# Designing a minibinder against a bacterial AsnC/Lrp ligand-binding domain

The target is a transcription regulator AsnC/Lrp ligand binding domain-containing protein from Bacteria.

Target sequence: MKAYILIKIRPGEIREVVKQLRRVDSILEANMTFGPYDAVAVVEAENVNQMGRIIASEIQPIPGVLETTTCLALED

Starting minibinder: DEIVALDEKSREKARVLLRYLRERGLDRGRKIYVVFVPLNTSESEIMRIARRVLREGRKKGERPIVIIRLVQ

In silico complex, binder last:
């Protein structure tokens, strides 16, 4: 399953956080955005529980990450 | 596209995601449904909601994608 993680980042740290996001194996892509969020990460996991562990252990601890919002993508 | 939102702030956040998907072609021309659920919603309930929305979209002749946004 995939999720889109909407990430708010401390000003001045966006490029470094996106660079760190791109190093995480479970993250398929990460890009800077404009608007109420500073980046979007695309994450793949086997289930919702694994998704939560990836976010909590691989994304939220990155210095400069202020908050995350999880959007699970489901299709046939 | 259809947004099921609790308030205008949540609806605007869904529009940001929809713009991102369209700009990168990740929607693949499919109809996107965004559904907000509480963060503590169980996986089985999430899957039940998603399957119902997918089934209803297919009845309309659509090729739906369901995005479940977990909110506090």
């Amino acid at each position: 399953m995939k999720a889109y993680i909407l990430i708010k980042i401390r000003p001045g740290e966006i490029r470094e956080v996106v660079k760190q996001l791109r190093r995480v194996d479970s993250i398929l892509e990460a890009n800077m955005t404009f608007g109420p969020y500073d980046a979007v990460a695309v994450v793949e996991a086997e289930n919702v529980n694994q998704m939560g562990r990836i976010i909590a252990s691989e994304i939220q601890p990155i210095p400069g990450v202020l908050e995350t919002t999880t959007c699970l993508a489901l299709e046939d | 596209d259809e947004i099921v939102a609790l308030d205008e702030k949540s609806r605007e956040k869904a529009r940001v995601l929809l713009r991102y998907l369209r700009e990168r072609g990740l929607d693949r021309g499919r109809k996107i449904y965004v559904v907000f659920v509480p963060l503590n919603t169980s996986e089985s309930e999430i899957m039940r909601i998603a399957r119902r929305v997918l089934r209803e979209g297919r009845k309309k002749g659509e090729r739906p994608i369901v995005i479940i946004r977990l909110v506090q």

Nothing here was measured: the structures are computed, and each shift in binding is a structure prediction model's judgment of that variant's interface.

## Helix 1, facing Tyr37 and Tyr4

The first round makes one change to the starting design, K13R, in helix 1 of the binder. Upon K13R, the complex with the target is predicted to form about as readily, so the starting design remains the current lead. Lys13 packs against the target's Tyr37. Arg13 makes only light contact with Tyr37, Pro36 and Glu67. The positive charge is kept, which may be why so little shifts.

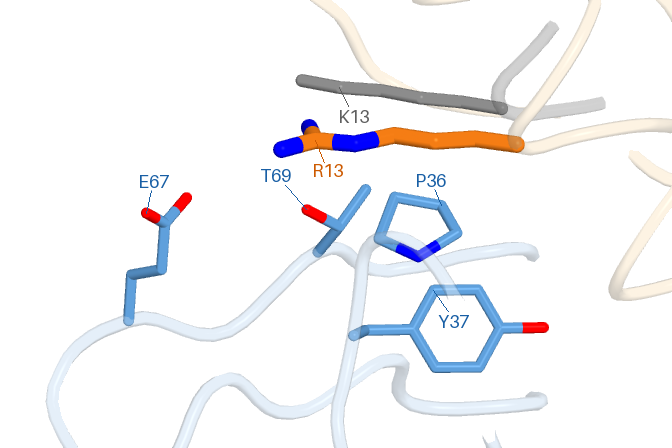
K13R in close-up, with the old side chain in gray, the new one in orange and the target's Pro36, Tyr37, Glu67 and Thr69 in blue. Dashes in these pictures mark polar contacts in a single prediction; the description keeps to bonds found in a majority of the models.

The next round pairs two helix 1 changes, Y20N and L21V. Their predicted outcome for engagement of the target is a loss, and the lead stays put. In the lead, the binder's Tyr20 hydrogen-bonds to the target's Asn31 and packs on Val40, while Leu21 packs on Tyr4. The model settles on no reliable placement for either new side chain. Asn is smaller than Tyr and lacks its aromatic ring, so lost packing is a likely factor, but the pair was tried together and the blame can't be divided.

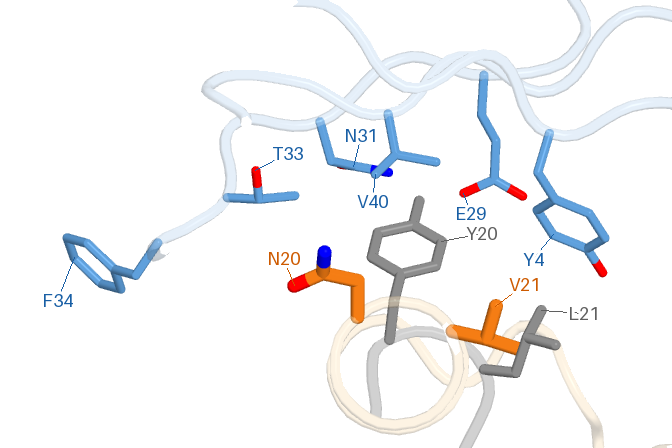
Y20N and L21V in close-up, with the target's Tyr4, Glu29, Asn31, Thr33, Phe34 and Val40.

Position 13 returns with K13F. This variant's grip on the target is predicted to be about as tight as before, and the lead is unchanged. Phe13 still packs on Tyr37 and adds the target's Leu6 and Cys71. Elsewhere, the binder's Leu26 and Ile65 pick up contacts with Tyr4 and Glu75, while Leu70 loses its packing on Thr70. Lys, Arg and Phe all score alike here, which suggests that the position demands neither a charge nor an aromatic ring.

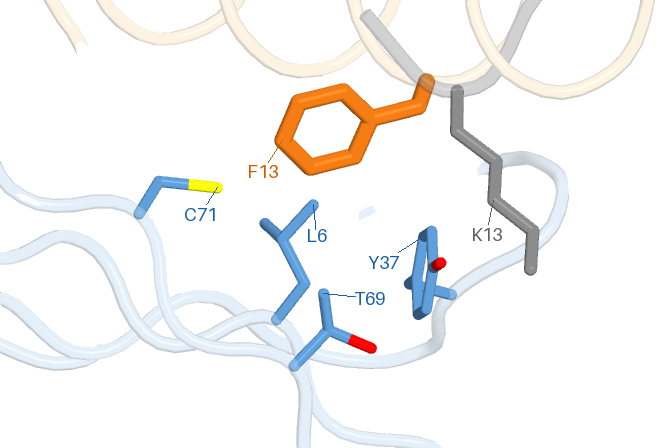
K13F in close-up, with the target's Leu6, Tyr37, Thr69 and Cys71.

## Helix 2, over Leu74

The change in this round is M47S, in the binder's second helix. If we introduce M47S, what we should expect to see is looser binding, and the lead is kept. Met47 packs on the target's Leu74, a nonpolar partner for a nonpolar side chain. Ser47 has no placement the model is sure of. Ser is small and polar, so it probably can't replace the greasy contact Met provides.

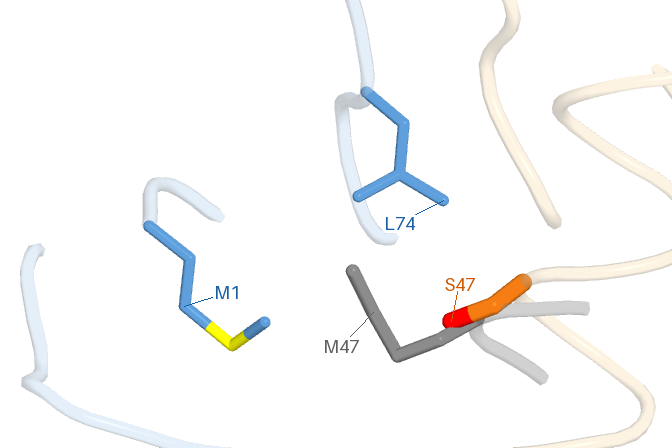
M47S in close-up, with the target's Met1 and Leu74.

## The loop after helix 1, and back into the helix

L26V falls in the loop that follows helix 1. Upon L26V, the complex is predicted to form more readily, and the variant becomes the current lead. The contacts don't show why: Leu26 only grazes the target's Tyr4, and so does Val26.

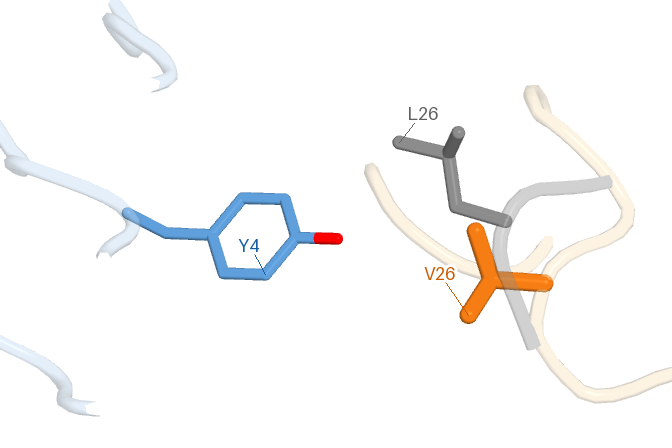
L26V in close-up, with the target's Tyr4.

On this new lead, the next change is L17V, in the middle of helix 1. The predicted outcome for engagement of the target is a loss, and the L26V design stays in front. Leu17 packs on the target's Tyr4, Leu6 and Cys71. Val17 keeps Leu6 and Cys71 but gives up Tyr4, and neighboring Val16 gains a contact with Leu6 that doesn't make up the difference. Val is shorter than Leu, which may be why Tyr4 is lost.

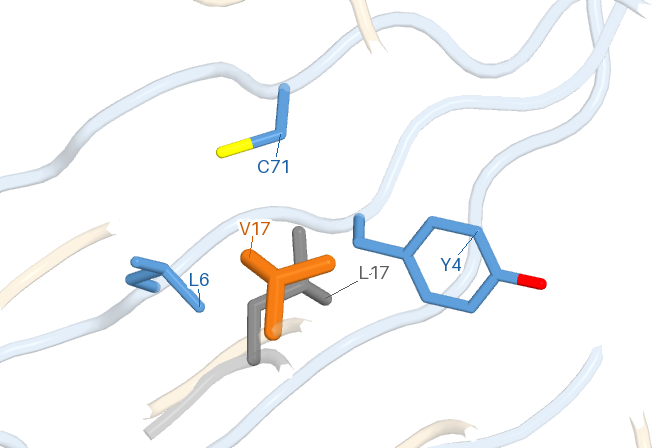
L17V in close-up, with the target's Tyr4, Leu6 and Cys71.

R22S changes another helix 1 residue, one with no steady contact to the target. The R22S variant's grip is predicted to be tighter than before, and it becomes the current lead. Ser22 doesn't touch the target steadily either. The one recorded gain is distant, with the binder's Arg58 now packing on the target's Asp76. That is too little to explain the improvement with any confidence.

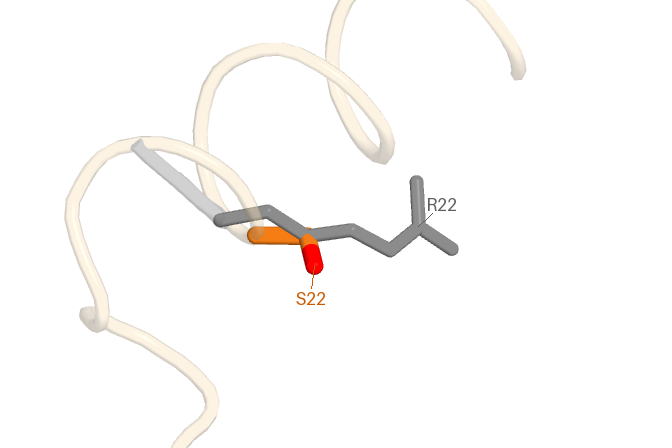
R22S in close-up, where no target residue is close enough to be drawn.

## Helix 1 and strand 3 together

This round combines K13R in helix 1 with I65L at the binder's third strand. If we introduce both, what the model leads us to expect is tighter binding, and the pair is carried forward. Lys13's packing on Tyr37 gives way to an Arg13 with no steady contact. Ile65 only brushes the target's Leu74 and Glu75, whereas Leu65 packs on Glu75. K13R made little difference by itself on the starting design, so I65L may matter more, but it was never tried alone.

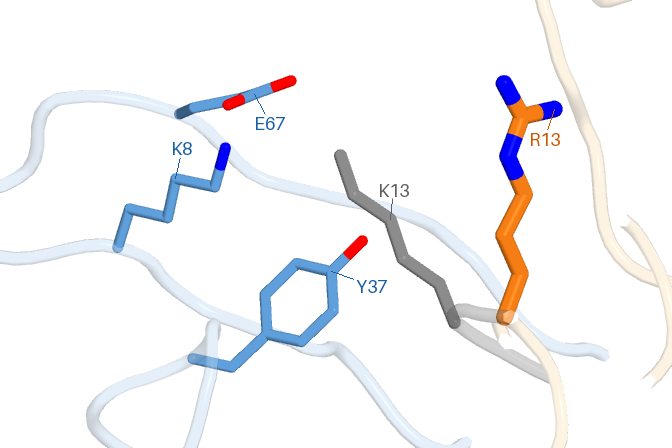
K13R in close-up, from the round that also carries I65L, with the target's Lys8, Tyr37 and Glu67.

Next come L17H in helix 1 and I67Q in strand 3, again as a pair. Upon these changes, the complex is predicted to form far less readily, and the lead holds. Leu17 packs on the target's Tyr4 and Cys71, and Ile67 on Cys71 and Ala73. Neither His17 nor Gln67 is placed with confidence. Two nonpolar side chains have become polar ones at a largely nonpolar patch, a likely cause of the drop, though the round can't say how much each contributes.

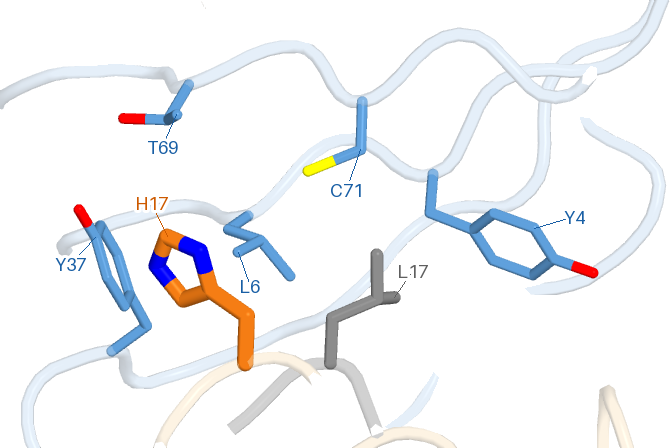
L17H in close-up, from the round that also carries I67Q, with the target's Tyr4, Leu6, Tyr37, Thr69 and Cys71.

The following round changes strand 3 alone, with R69M. The predicted outcome for engagement of the target is a large improvement, and R69M joins the lead. Arg69 hydrogen-bonds to the target's Tyr37 and packs on Thr69 and Cys71. Met69 gives up the hydrogen bond and keeps both packing contacts. An uncharged, flexible side chain probably suits this spot better than a charged one, even at the price of a polar contact.

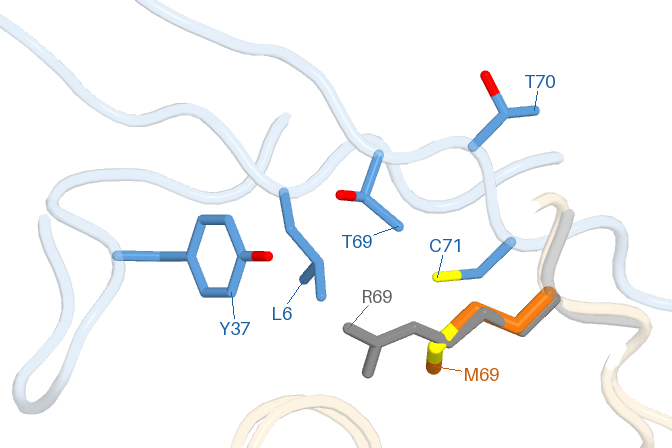
R69M in close-up, with the target's Leu6, Tyr37, Thr69, Thr70 and Cys71.

One residue back along the same strand, the change is I68L. The I68L variant's grip is predicted to be about the same as before, and the lead doesn't move. Both Ile68 and Leu68 pair with the target's Leu72 through backbone hydrogen bonds. The binder's Leu70 loses its packing on Thr70, with no clear cost. Since the backbone makes the recorded contact, a swap between similar nonpolar side chains may matter little.

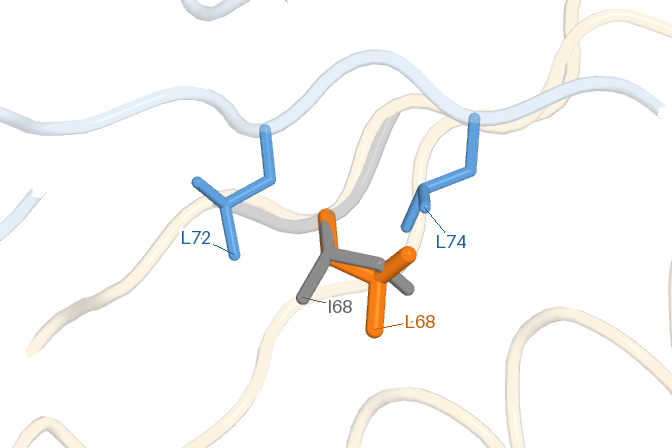
I68L in close-up, with the target's Leu72 and Leu74.

## Charged residues along helix 1

R24H sits near the end of helix 1. If we introduce R24H, what we can expect to see is largely steady binding, so the lead is kept. Arg24 forms a salt bridge with the target's Glu29; His24 only skims Glu29 and Asn31. Meanwhile the binder's Arg13 gains packing on Leu6 and both packing and a hydrogen bond with Thr69. Those gains may offset the lost salt bridge.

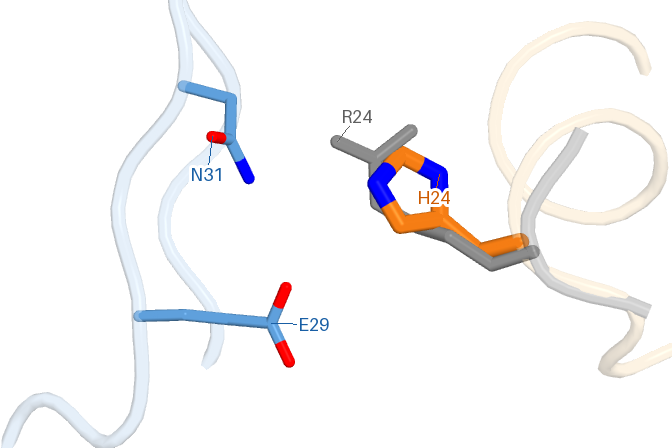
R24H in close-up, with the target's Glu29 and Asn31.

Toward the start of the helix, the change is K9R. Upon K9R, the complex is predicted to form about as readily, and the lead remains. Lys9 has no steady contact, while Arg9 forms a salt bridge with the target's Glu67. At the same time, the binder's Glu12 stops packing on Pro36. One contact gained and one lost may roughly cancel.

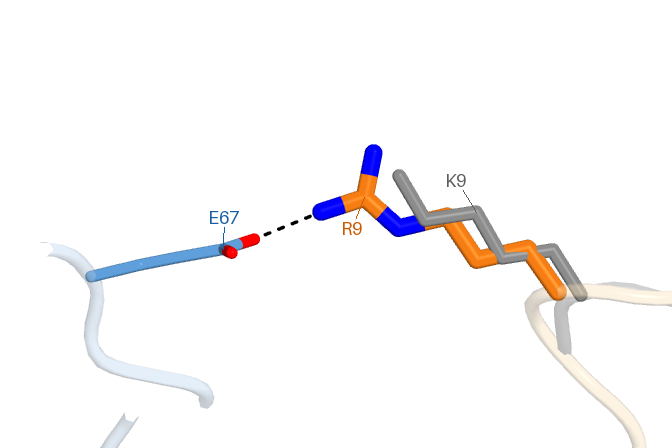
K9R in close-up, with the target's Glu67.

## Strand 2, then the end of strand 3

I32V is in the binder's second strand, away from the target. Its predicted outcome for engagement is essentially no change, and the lead stands. Neither Ile32 nor Val32 has a steady contact. Arg58 again gains packing on Asp76, this time without a clear benefit. Ile and Val are similar nonpolar residues, so a quiet result is unsurprising.

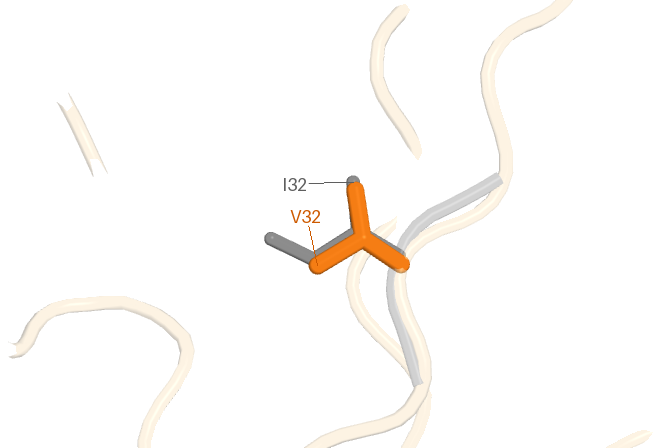
I32V in close-up, where no target residue is close enough to be drawn.

This round joins A50I in helix 2 to L70R in strand 3. The double variant's grip is predicted to be far looser than before, and the lead is kept. Ile50 packs on the target's Leu74, just as Ala50 does. Leu70 both packs on Thr70 and shares a backbone hydrogen bond with it, and Arg70 keeps neither. The neighboring Ile67 and Met69 also lose packing, on Cys71 and Thr69, while Arg13 and Leu65 gain some. The contacts point toward L70R as the likelier culprit, but the two changes were never separated.

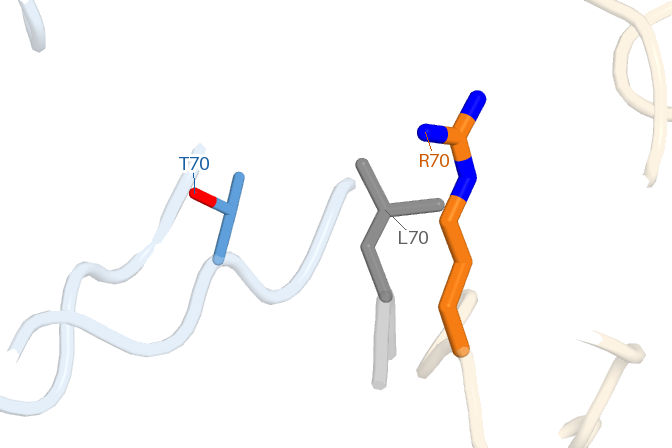
L70R in close-up, from the round that also carries A50I, with the target's Thr70.

## Helix 1 again, then helix 2

K9R and R24H now appear together. If we introduce both, what the prediction shows is roughly steady binding, and the lead is unchanged. His24 once more trades the salt bridge with Glu29 for light contact with Glu29 and Asn31. Arg9 has no steady contact this time, so its earlier bridge to Glu67 isn't dependable. Leu54 gains packing on Leu74 and Glu12 loses Pro36. Each change was also neutral alone, which suggests that neither charged position is decisive.

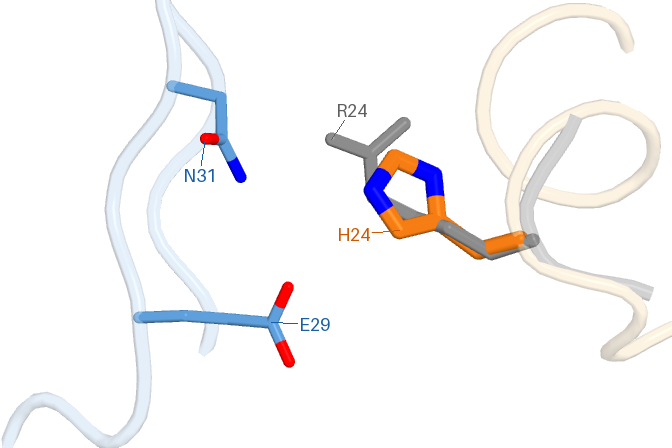
R24H in close-up, from the round that also carries K9R, with the target's Glu29 and Asn31.

I46V trims a nonpolar residue in helix 2. Upon I46V, the complex is predicted to form about as readily, and the lead is not replaced. Ile46 packs on the target's Leu72; Val46 touches Leu72 and Val48 only lightly. Tyr20's hydrogen bond to Glu29 also disappears. Val is still nonpolar, which may be enough at this position.

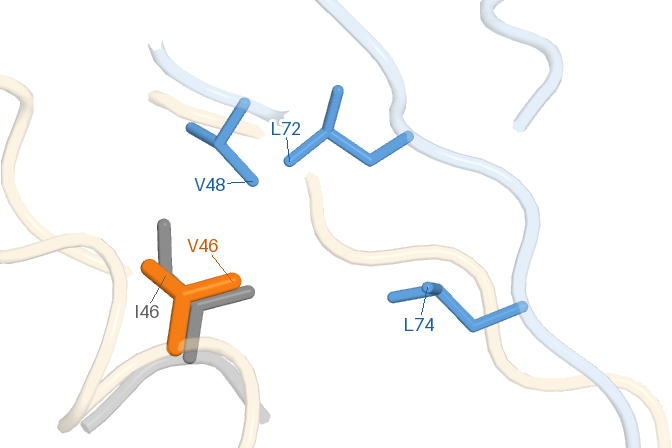
I46V in close-up, with the target's Val48, Leu72 and Leu74.

## The resulting complex

The best design is the one that came out of the R69M round. It carries L26V, R22S, K13R, I65L and R69M, and is predicted to bind far better than the starting design.

Best design: DEIVALDEKSRERARVLLRYLSERGVDRGRKIYVVFVPLNTSESEIMRIARRVLREGRKKGERPLVIIMLVQ

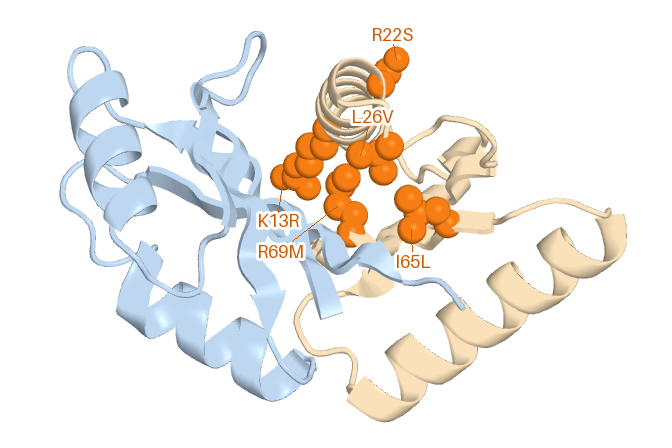
The whole final complex, with the target in pale blue, the binder in pale orange and the side chains that differ from the start as orange spheres.

## What this target wants from a binder

The predictions favor a nonpolar core with a strand paired alongside it. In helix 1, position 17 favors Leu: Val there is predicted to be worse, and His came with a large loss, though in company with I67Q. Tyr20 and Leu21 are best kept as a pair, since their joint replacement scores worse. In helix 2, Met47 over Leu74 should stay nonpolar, while position 46 accepts Ile or Val.

In strand 3, backbone hydrogen bonds from positions 66, 68 and 70 line up with the target's Leu74, Leu72 and Thr70. Position 69 clearly favors Met over Arg, and position 68 takes Ile or Leu. Polar or charged side chains at 67 and 70 look risky, although both were tested only alongside other changes.

Charge at the rim is more negotiable. Position 13 tolerates Lys, Arg or Phe, position 24 Arg or His, and position 9 Lys or Arg, so a new salt bridge there isn't expected to bring much by itself. Finally, L26V and R22S are predicted to help without a visible contact to explain it, so positions at the edge of the interface deserve testing too.